Q: The target is the alpha chain of bacterial succinyl-CoA ligase (ADP-forming), and the starting design is a 78-residue minibinder.

Target sequence: MSVFIDKNTKVMVQGITGSTALFHTKQMLDYGTKIVAGVTPGKGGQVVEGVPVFNTVEEAKNETGATVSVIYVPAPFAADSILEAADADLDMVICITEHIPVLDMVKVKRYLQGRKTRLVGPNCPGVITADECKMVLCLAIFTKKVMLV

Starting binder: SAEPLTTRFLALARRAVETDSEEEAADALRGMRRTLRRIQERAGGEIVLMAQILMAAVVYNFIKRFGQEAYEEVKRRQ

Computed backbone of the complex, before any changes:
Amino acid sequence: MSVFIDKNTKVMVQGITGSTALFHTKQMLDYGTKIVAGVTPGKGGQVVEGVPVFNTVEEAKNETGATVSVIYVPAPFAADSILEAADADLDMVICITEHIPVLDMVKVKRYLQGRKTRLVGPNCPGVITADECKMVLCLAIFTKKVMLV
Amino acid sequence: SAEPLTTRFLALARRAVETDSEEEAADALRGMRRTLRRIQERAGGEIVLMAQILMAAVVYNFIKRFGQEAYEEVKRRQ
């Protein structure tokens, strides 16, 4: 069964302290996205754009109730961030990082099999669950020309 | 429900990132801003979140290509 995401769904940002992540966090907050937590190891206790930062996804989930993560970590670390979110039983992880090593993504997809956590991205056109998935819209857009880090 | 709005939004996003013309990209981005507001009013939260993420990505791409002042002008002409 797919997990329902609505306008009250609380979102965390993994990698929130990076310059790209800061930009996107600010824009999403301006659009009304309910970003309630950031996650950057070693920076727990900081506040970024009014958002409390935690060291781990599990801490962020437990303290804020966030159930969705948007990942803005660099490619060498992106797979670990996805696995951390899945291990914390998040409902959804959205990753738009490019150039993640293929072997890393093989491990990620193996780990996600049978778990409730749904992954959107990275560079993964055609991830469609026909009954519930409105994410096809994001996949149709994230071509190589909408290149994000 | 919001399917026509999301189709328009995606088409505008493609135009904004694919054109080499600053003027055409700015026009597409203004259209995206208007369409996003309507998506936020009518769509379910999953579509809204995806649209907001895509909007931020297209803005980032635009600023990298044409600069912050060009984006400020996009915002002023709403």

Where do they meet?

A: The binder's third helix lies across the target's Phe23, His24 and Tyr31 and reaches hydrophobic strand residues such as Val11, Val70 and Ile94. Its first two helices add contacts at the edges. All structures and binding changes here are computed predictions, not laboratory measurements. Each trial is compared with the parent sequence, meaning the best design so far.

Q: Does methionine in place of the binder's Glu3 improve, impair or maintain predicted binding?

A: It likely maintains it. Neither side chain makes a steady contact with the target from this spot in the first helix, and the parent sequence stays.

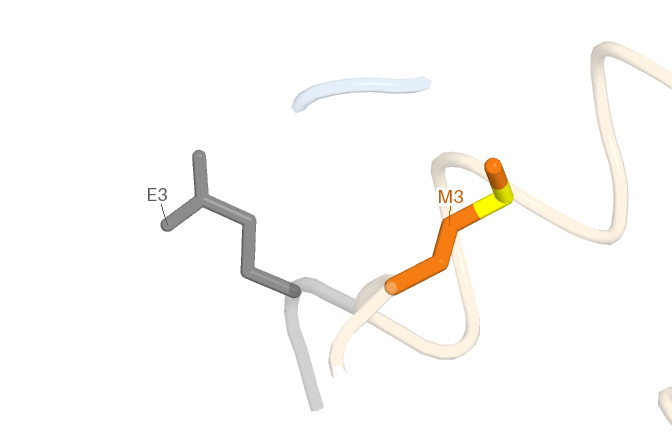
Methionine in place of Glu3, with the old binder overlaid on the new pose; close-ups show old side chains gray, new ones orange and target residues blue, though none is near enough here. Throughout, dashed lines are the polar contacts of just the one model drawn; only those that persist from model to model count as bonds in the text.

Q: Is predicted binding enhanced by methionine in place of Val17 together with phenylalanine in place of Leu49?

A: No, diminished, and the pair is dropped. Val17 rests against the target's Lys145 and Val146, and Leu49 against its Val11 and Ile94. The variant has no reliable placement. Larger side chains may crowd these spots, but neither edit can be blamed individually.

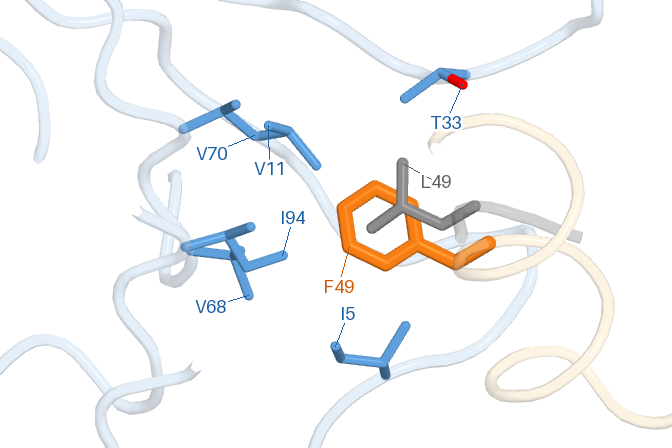
Phenylalanine in place of Leu49, with target residues including Val11, Val70 and Ile94.

Q: What is the expected effect of glutamate in place of Tyr60?

A: It is expected to enhance binding. In the third helix, tyrosine lies against the target's Phe23 and His24. Glutamate keeps the Phe23 contact, reaches Val146 and hydrogen-bonds to His24, which suggests that a good acceptor suits this histidine. Elsewhere, the binder's Ile53 gains the target's Met28, while its Gln52 loses a hydrogen bond to the target's Tyr31 backbone. Glu60 joins the parent sequence.

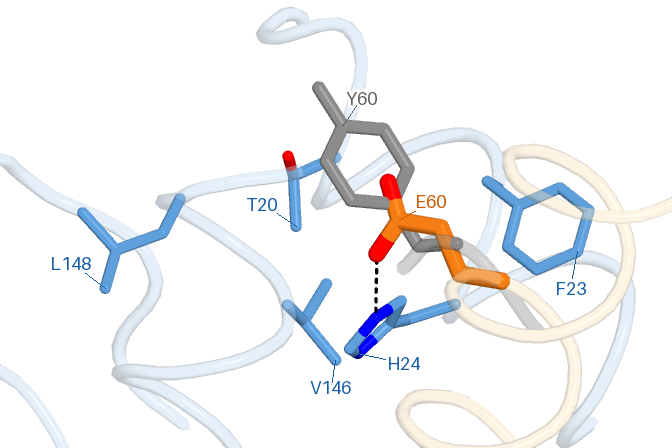
Glutamate in place of Tyr60, with the target's Thr20, Phe23, His24 and Val146.

Q: How is binding likely to respond to arginine in place of Glu18?

A: It likely stays about the same. The pose shifts, and this first-helix position trades a salt bridge with the target's Lys145 for one with its Glu132. Either charge finds a partner, which may explain the even result. The edit is not kept.

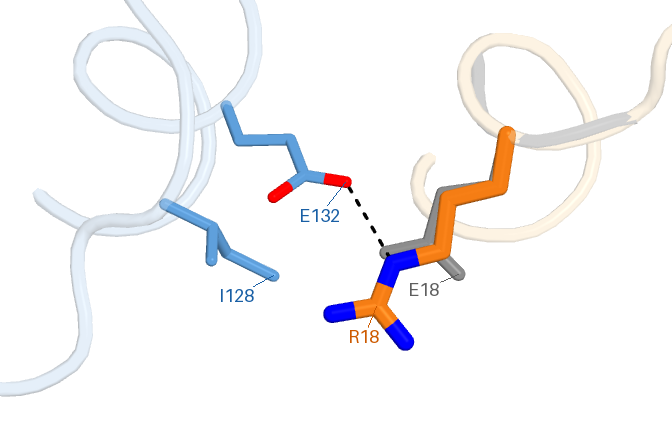
Arginine in place of Glu18, with the old binder overlaid on the new pose, near the target's Ile128 and Glu132.

Q: Does lysine in place of Leu54 enhance predicted binding?

A: No, it greatly diminishes it. Leu54, in the third helix, nestles against the target's Leu139 and Phe142, whereas the lysine variant finds no dependable pose. A charge is probably costly on this oily patch, so leucine stays.

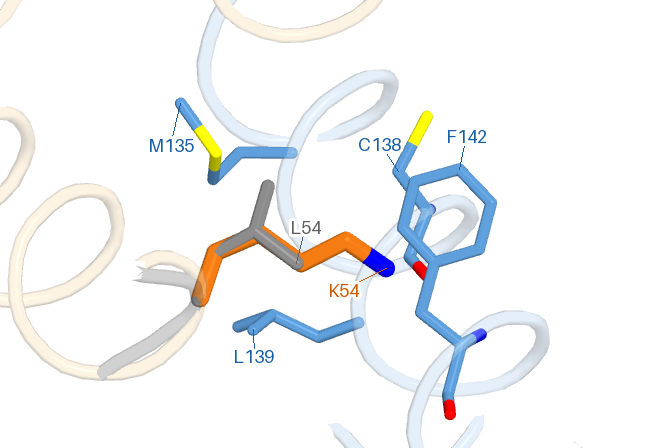
Lysine in place of Leu54, overlaid on the earlier pose, with the target's Met135, Cys138, Leu139 and Phe142.

Q: What should be expected from tyrosine in place of Ala13?

A: Weaker predicted binding, so alanine stays. From the first helix, alanine touches the target's Phe142. Tyrosine keeps that contact, adds Cys138 and hydrogen-bonds to the Phe142 backbone. These added contacts do not explain the decline.

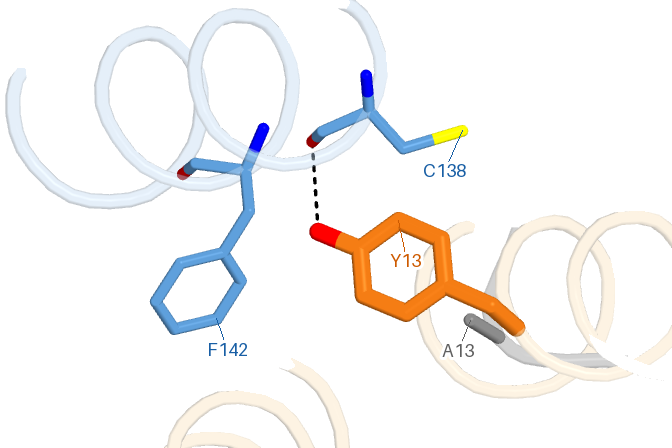
Tyrosine in place of Ala13, with the target's Cys138 and Phe142.

Q: Would threonine in place of Ile53 improve, impair or maintain binding?

A: It likely impairs it severely. Ile53 reaches from the third helix into a hydrophobic cluster of the target's Met28, Val70, Ile94 and Leu139. With threonine, the binder cannot be placed with confidence. The shorter, polar side chain plausibly underfills the pocket and buries a hydroxyl. Isoleucine stays.

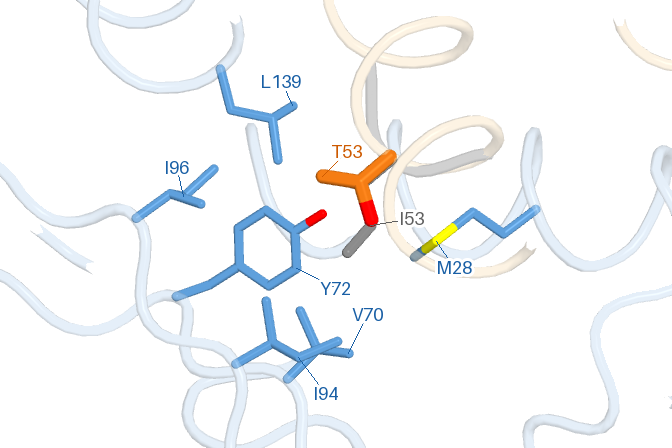
Threonine in place of Ile53, overlaid on the earlier pose, with target residues including Met28, Val70, Ile94 and Leu139.

Q: Is predicted binding enhanced by valine in place of Ile63?

A: Yes, enhanced. Both side chains meet the target's Phe23, and elsewhere the binder's Met50 gains contact with the target's Val120. The smaller residue may let the third helix settle better, though the contacts give no clear cause. Val63 is carried forward.

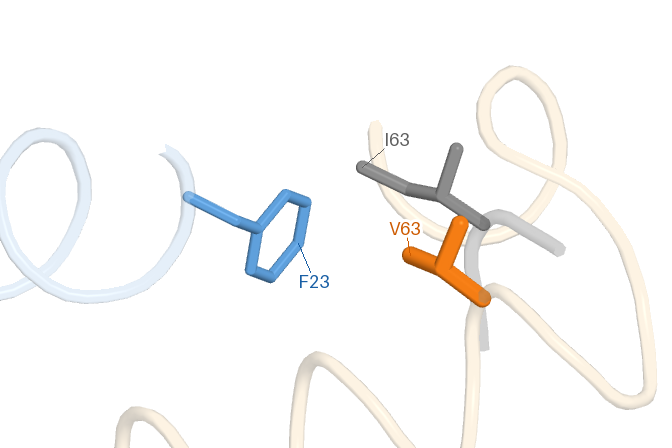
Valine in place of Ile63, beside the target's Phe23.

Q: What is the expected effect of methionine in place of Glu60?

A: It is expected to diminish binding sharply. Methionine touches the target's Thr20 and Phe23 but gives up both the contact and the hydrogen bond with His24. Hydrophobic contact seems a poor substitute for that polar link, and glutamate stays.

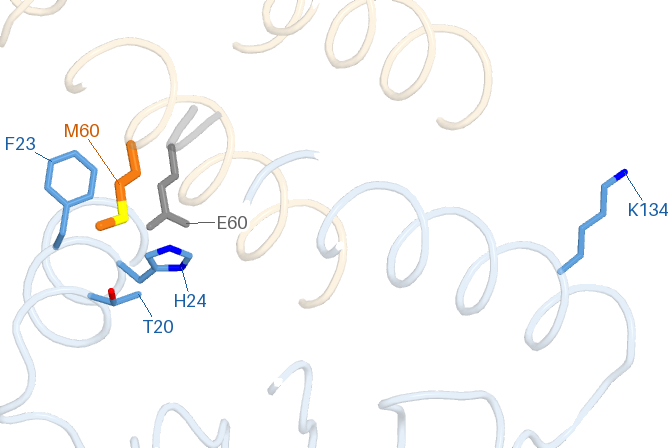
Methionine in place of Glu60, with the target's Thr20, Phe23, His24 and Lys134.

Q: How is binding likely to change with phenylalanine in place of both Arg33 and Leu36?

A: It is likely much impaired. In the second helix, Arg33 only grazes the target's Asp30 and Tyr31, while Leu36 sits against Tyr31. Afterwards Phe33 leans on Tyr31 and Phe36 hardly reaches it, and the binder's Met50 loses the target's Val120. The rings may fit this edge poorly, but their effects cannot be separated. Neither is kept.

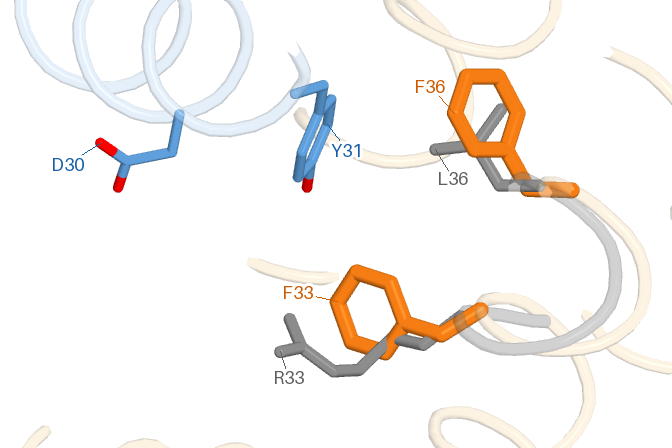
Phenylalanine in place of both Arg33 and Leu36, with the target's Asp30 and Tyr31.

Q: Does serine in place of Glu60 enhance predicted binding?

A: No, it diminishes it. Serine retains the target's Phe23 but loses His24, and new hydrogen bonds from the binder's Arg33 and Gln52 to the target's Tyr31 do not compensate. Tyrosine, methionine and serine all lack glutamate's hydrogen bond to His24, which suggests that this bond matters. Glu60 remains.

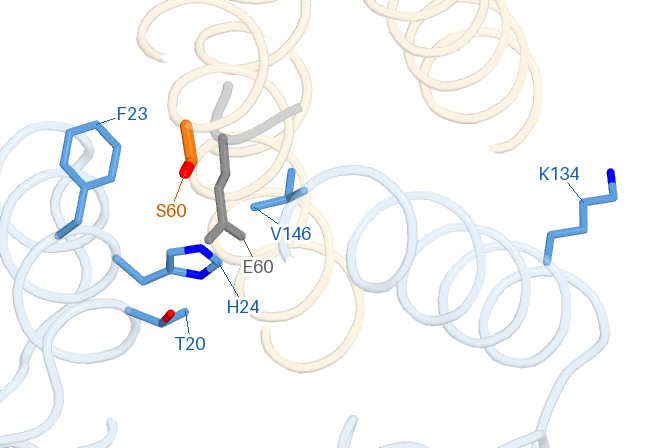
Serine in place of Glu60, with target residues including Thr20, Phe23 and His24.

Q: What is expected from methionine in place of Glu3 combined with valine in place of Thr6?

A: The pair is expected to enhance binding. Neither original residue holds a steady target contact. Now Met3 lies against the target's Asp131 and Met135, and Val6 against its Met135 and Leu139. The binder's Phe9, Leu10 and Val17 also gain hydrophobic contacts, although some contacts are lost, including its Glu46 salt bridge to the target's Arg118. A more hydrophobic face seems to engage the first helix more fully. Met3 alone changed little in an earlier parent sequence, but Val6 is untested alone, so the credit goes to the pair. Both are carried forward.

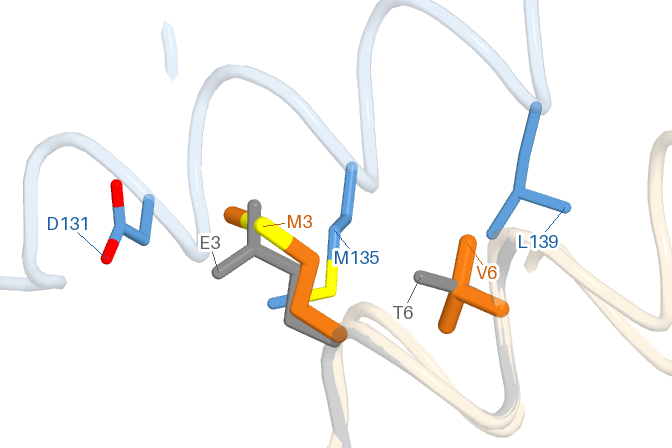
Methionine in place of Glu3 and valine in place of Thr6, with the old binder overlaid on the new pose, by the target's Asp131, Met135 and Leu139.

Q: Does histidine in place of Ala56 improve, impair or maintain predicted binding?

A: It likely impairs it heavily. Ala56, in the third helix, sits close against the target's His24 and Gln27, and the histidine variant has no trustworthy pose. There is probably too little room for a ring, so alanine stays.

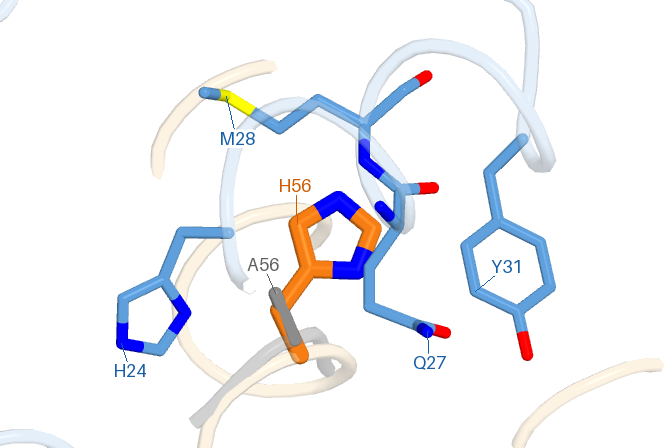
Histidine in place of Ala56, with the target's His24, Gln27, Met28 and Tyr31.

Q: Is predicted binding enhanced by tyrosine in place of Ala13 plus leucine in place of Ala56?

A: No, greatly diminished. Ala13 touches the target's Phe142 and Ala56 its His24 and Gln27, but the variant settles into no clear position. Tyr13 was already unfavorable alone, so leucine's share is uncertain, though crowding is plausible. Both edits are dropped.

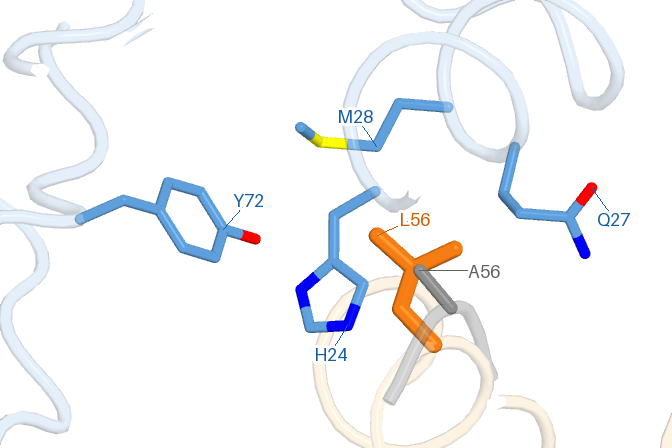
Leucine in place of Ala56, with the target's His24, Gln27, Met28 and Tyr72.

Q: What is the expected effect of phenylalanine in place of Ala56 with tyrosine in place of Val58?

A: They are expected to diminish binding greatly, and neither is kept. Ala56 fits against the target's His24 and Gln27, and Val58 against its Val146, while the variant's placement is unreliable. Either ring could be responsible, but every variant that enlarges position 56 fares far worse, consistent with a tight space.

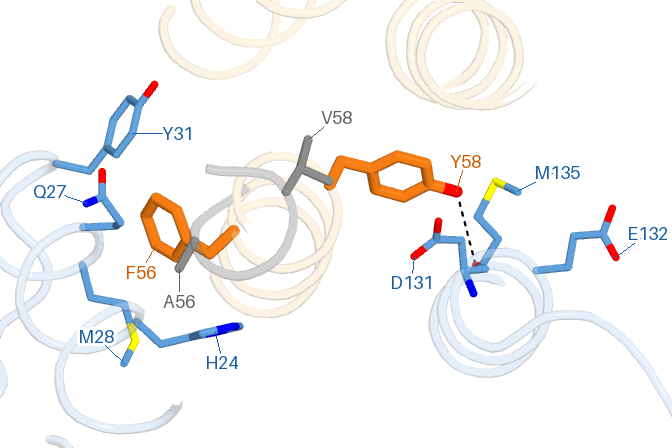
Phenylalanine in place of Ala56 and tyrosine in place of Val58, with target residues including His24, Gln27, Glu132 and Met135.

Q: How is binding likely to respond to asparagine in place of Leu54?

A: It is likely impaired. Leucine here contacts the target's Phe142 and Thr143, whereas asparagine touches Leu139 instead. The binder's Glu46 regains its salt bridge, but its Met3, Met50 and Ala57 lose hydrophobic contacts. As with lysine, a polar side chain appears ill suited to this patch, and leucine stays.

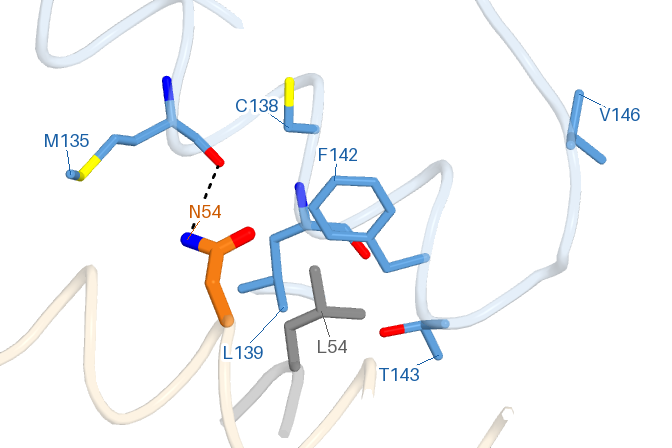
Asparagine in place of Leu54, with target residues including Leu139, Phe142 and Thr143.

Q: Which design is best overall?

A: The one carrying Met3, Val6, Glu60 and Val63. It is predicted to bind far better than the start, with a confidently modelled interface.

Final binder: SAMPLVTRFLALARRAVETDSEEEAADALRGMRRTLRRIQERAGGEIVLMAQILMAAVVENFVKRFGQEAYEEVKRRQ

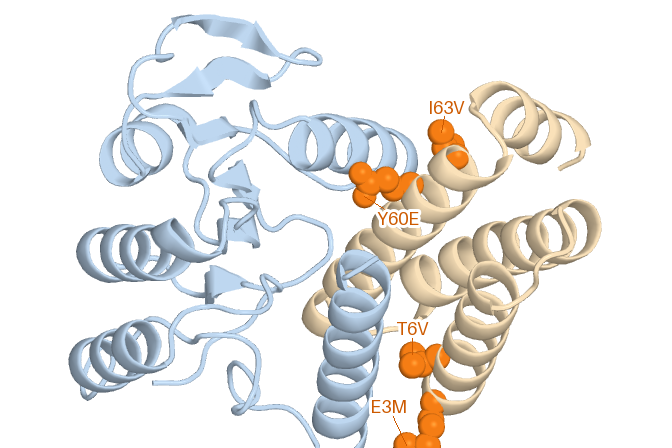
The whole final complex, with the target pale blue, the binder pale orange and side chains that differ from the start as orange spheres.

Q: What does this target want from a binder?

A: The predictions favor a hydrophobic third helix, with binder Ile53 among the target's Met28, Val70 and Ile94, and binder Leu54 against its Phe142. Leu49 and Met50 of the binder extend that core. They favor a small residue such as alanine at binder position 56, glutamate at 60 to hydrogen-bond with the target's His24 and Thr20, and valine at 63 beside its Phe23. On the first helix, they favor Met3 and Val6 together, covering the target's Met135 and Leu139.

They disfavor polar residues at binder positions 53 and 54, bulk at 56, tyrosine at 13 and losing the glutamate at 60. The paired enlargements at 17 and 49, and the paired phenylalanines at 33 and 36, also look best avoided.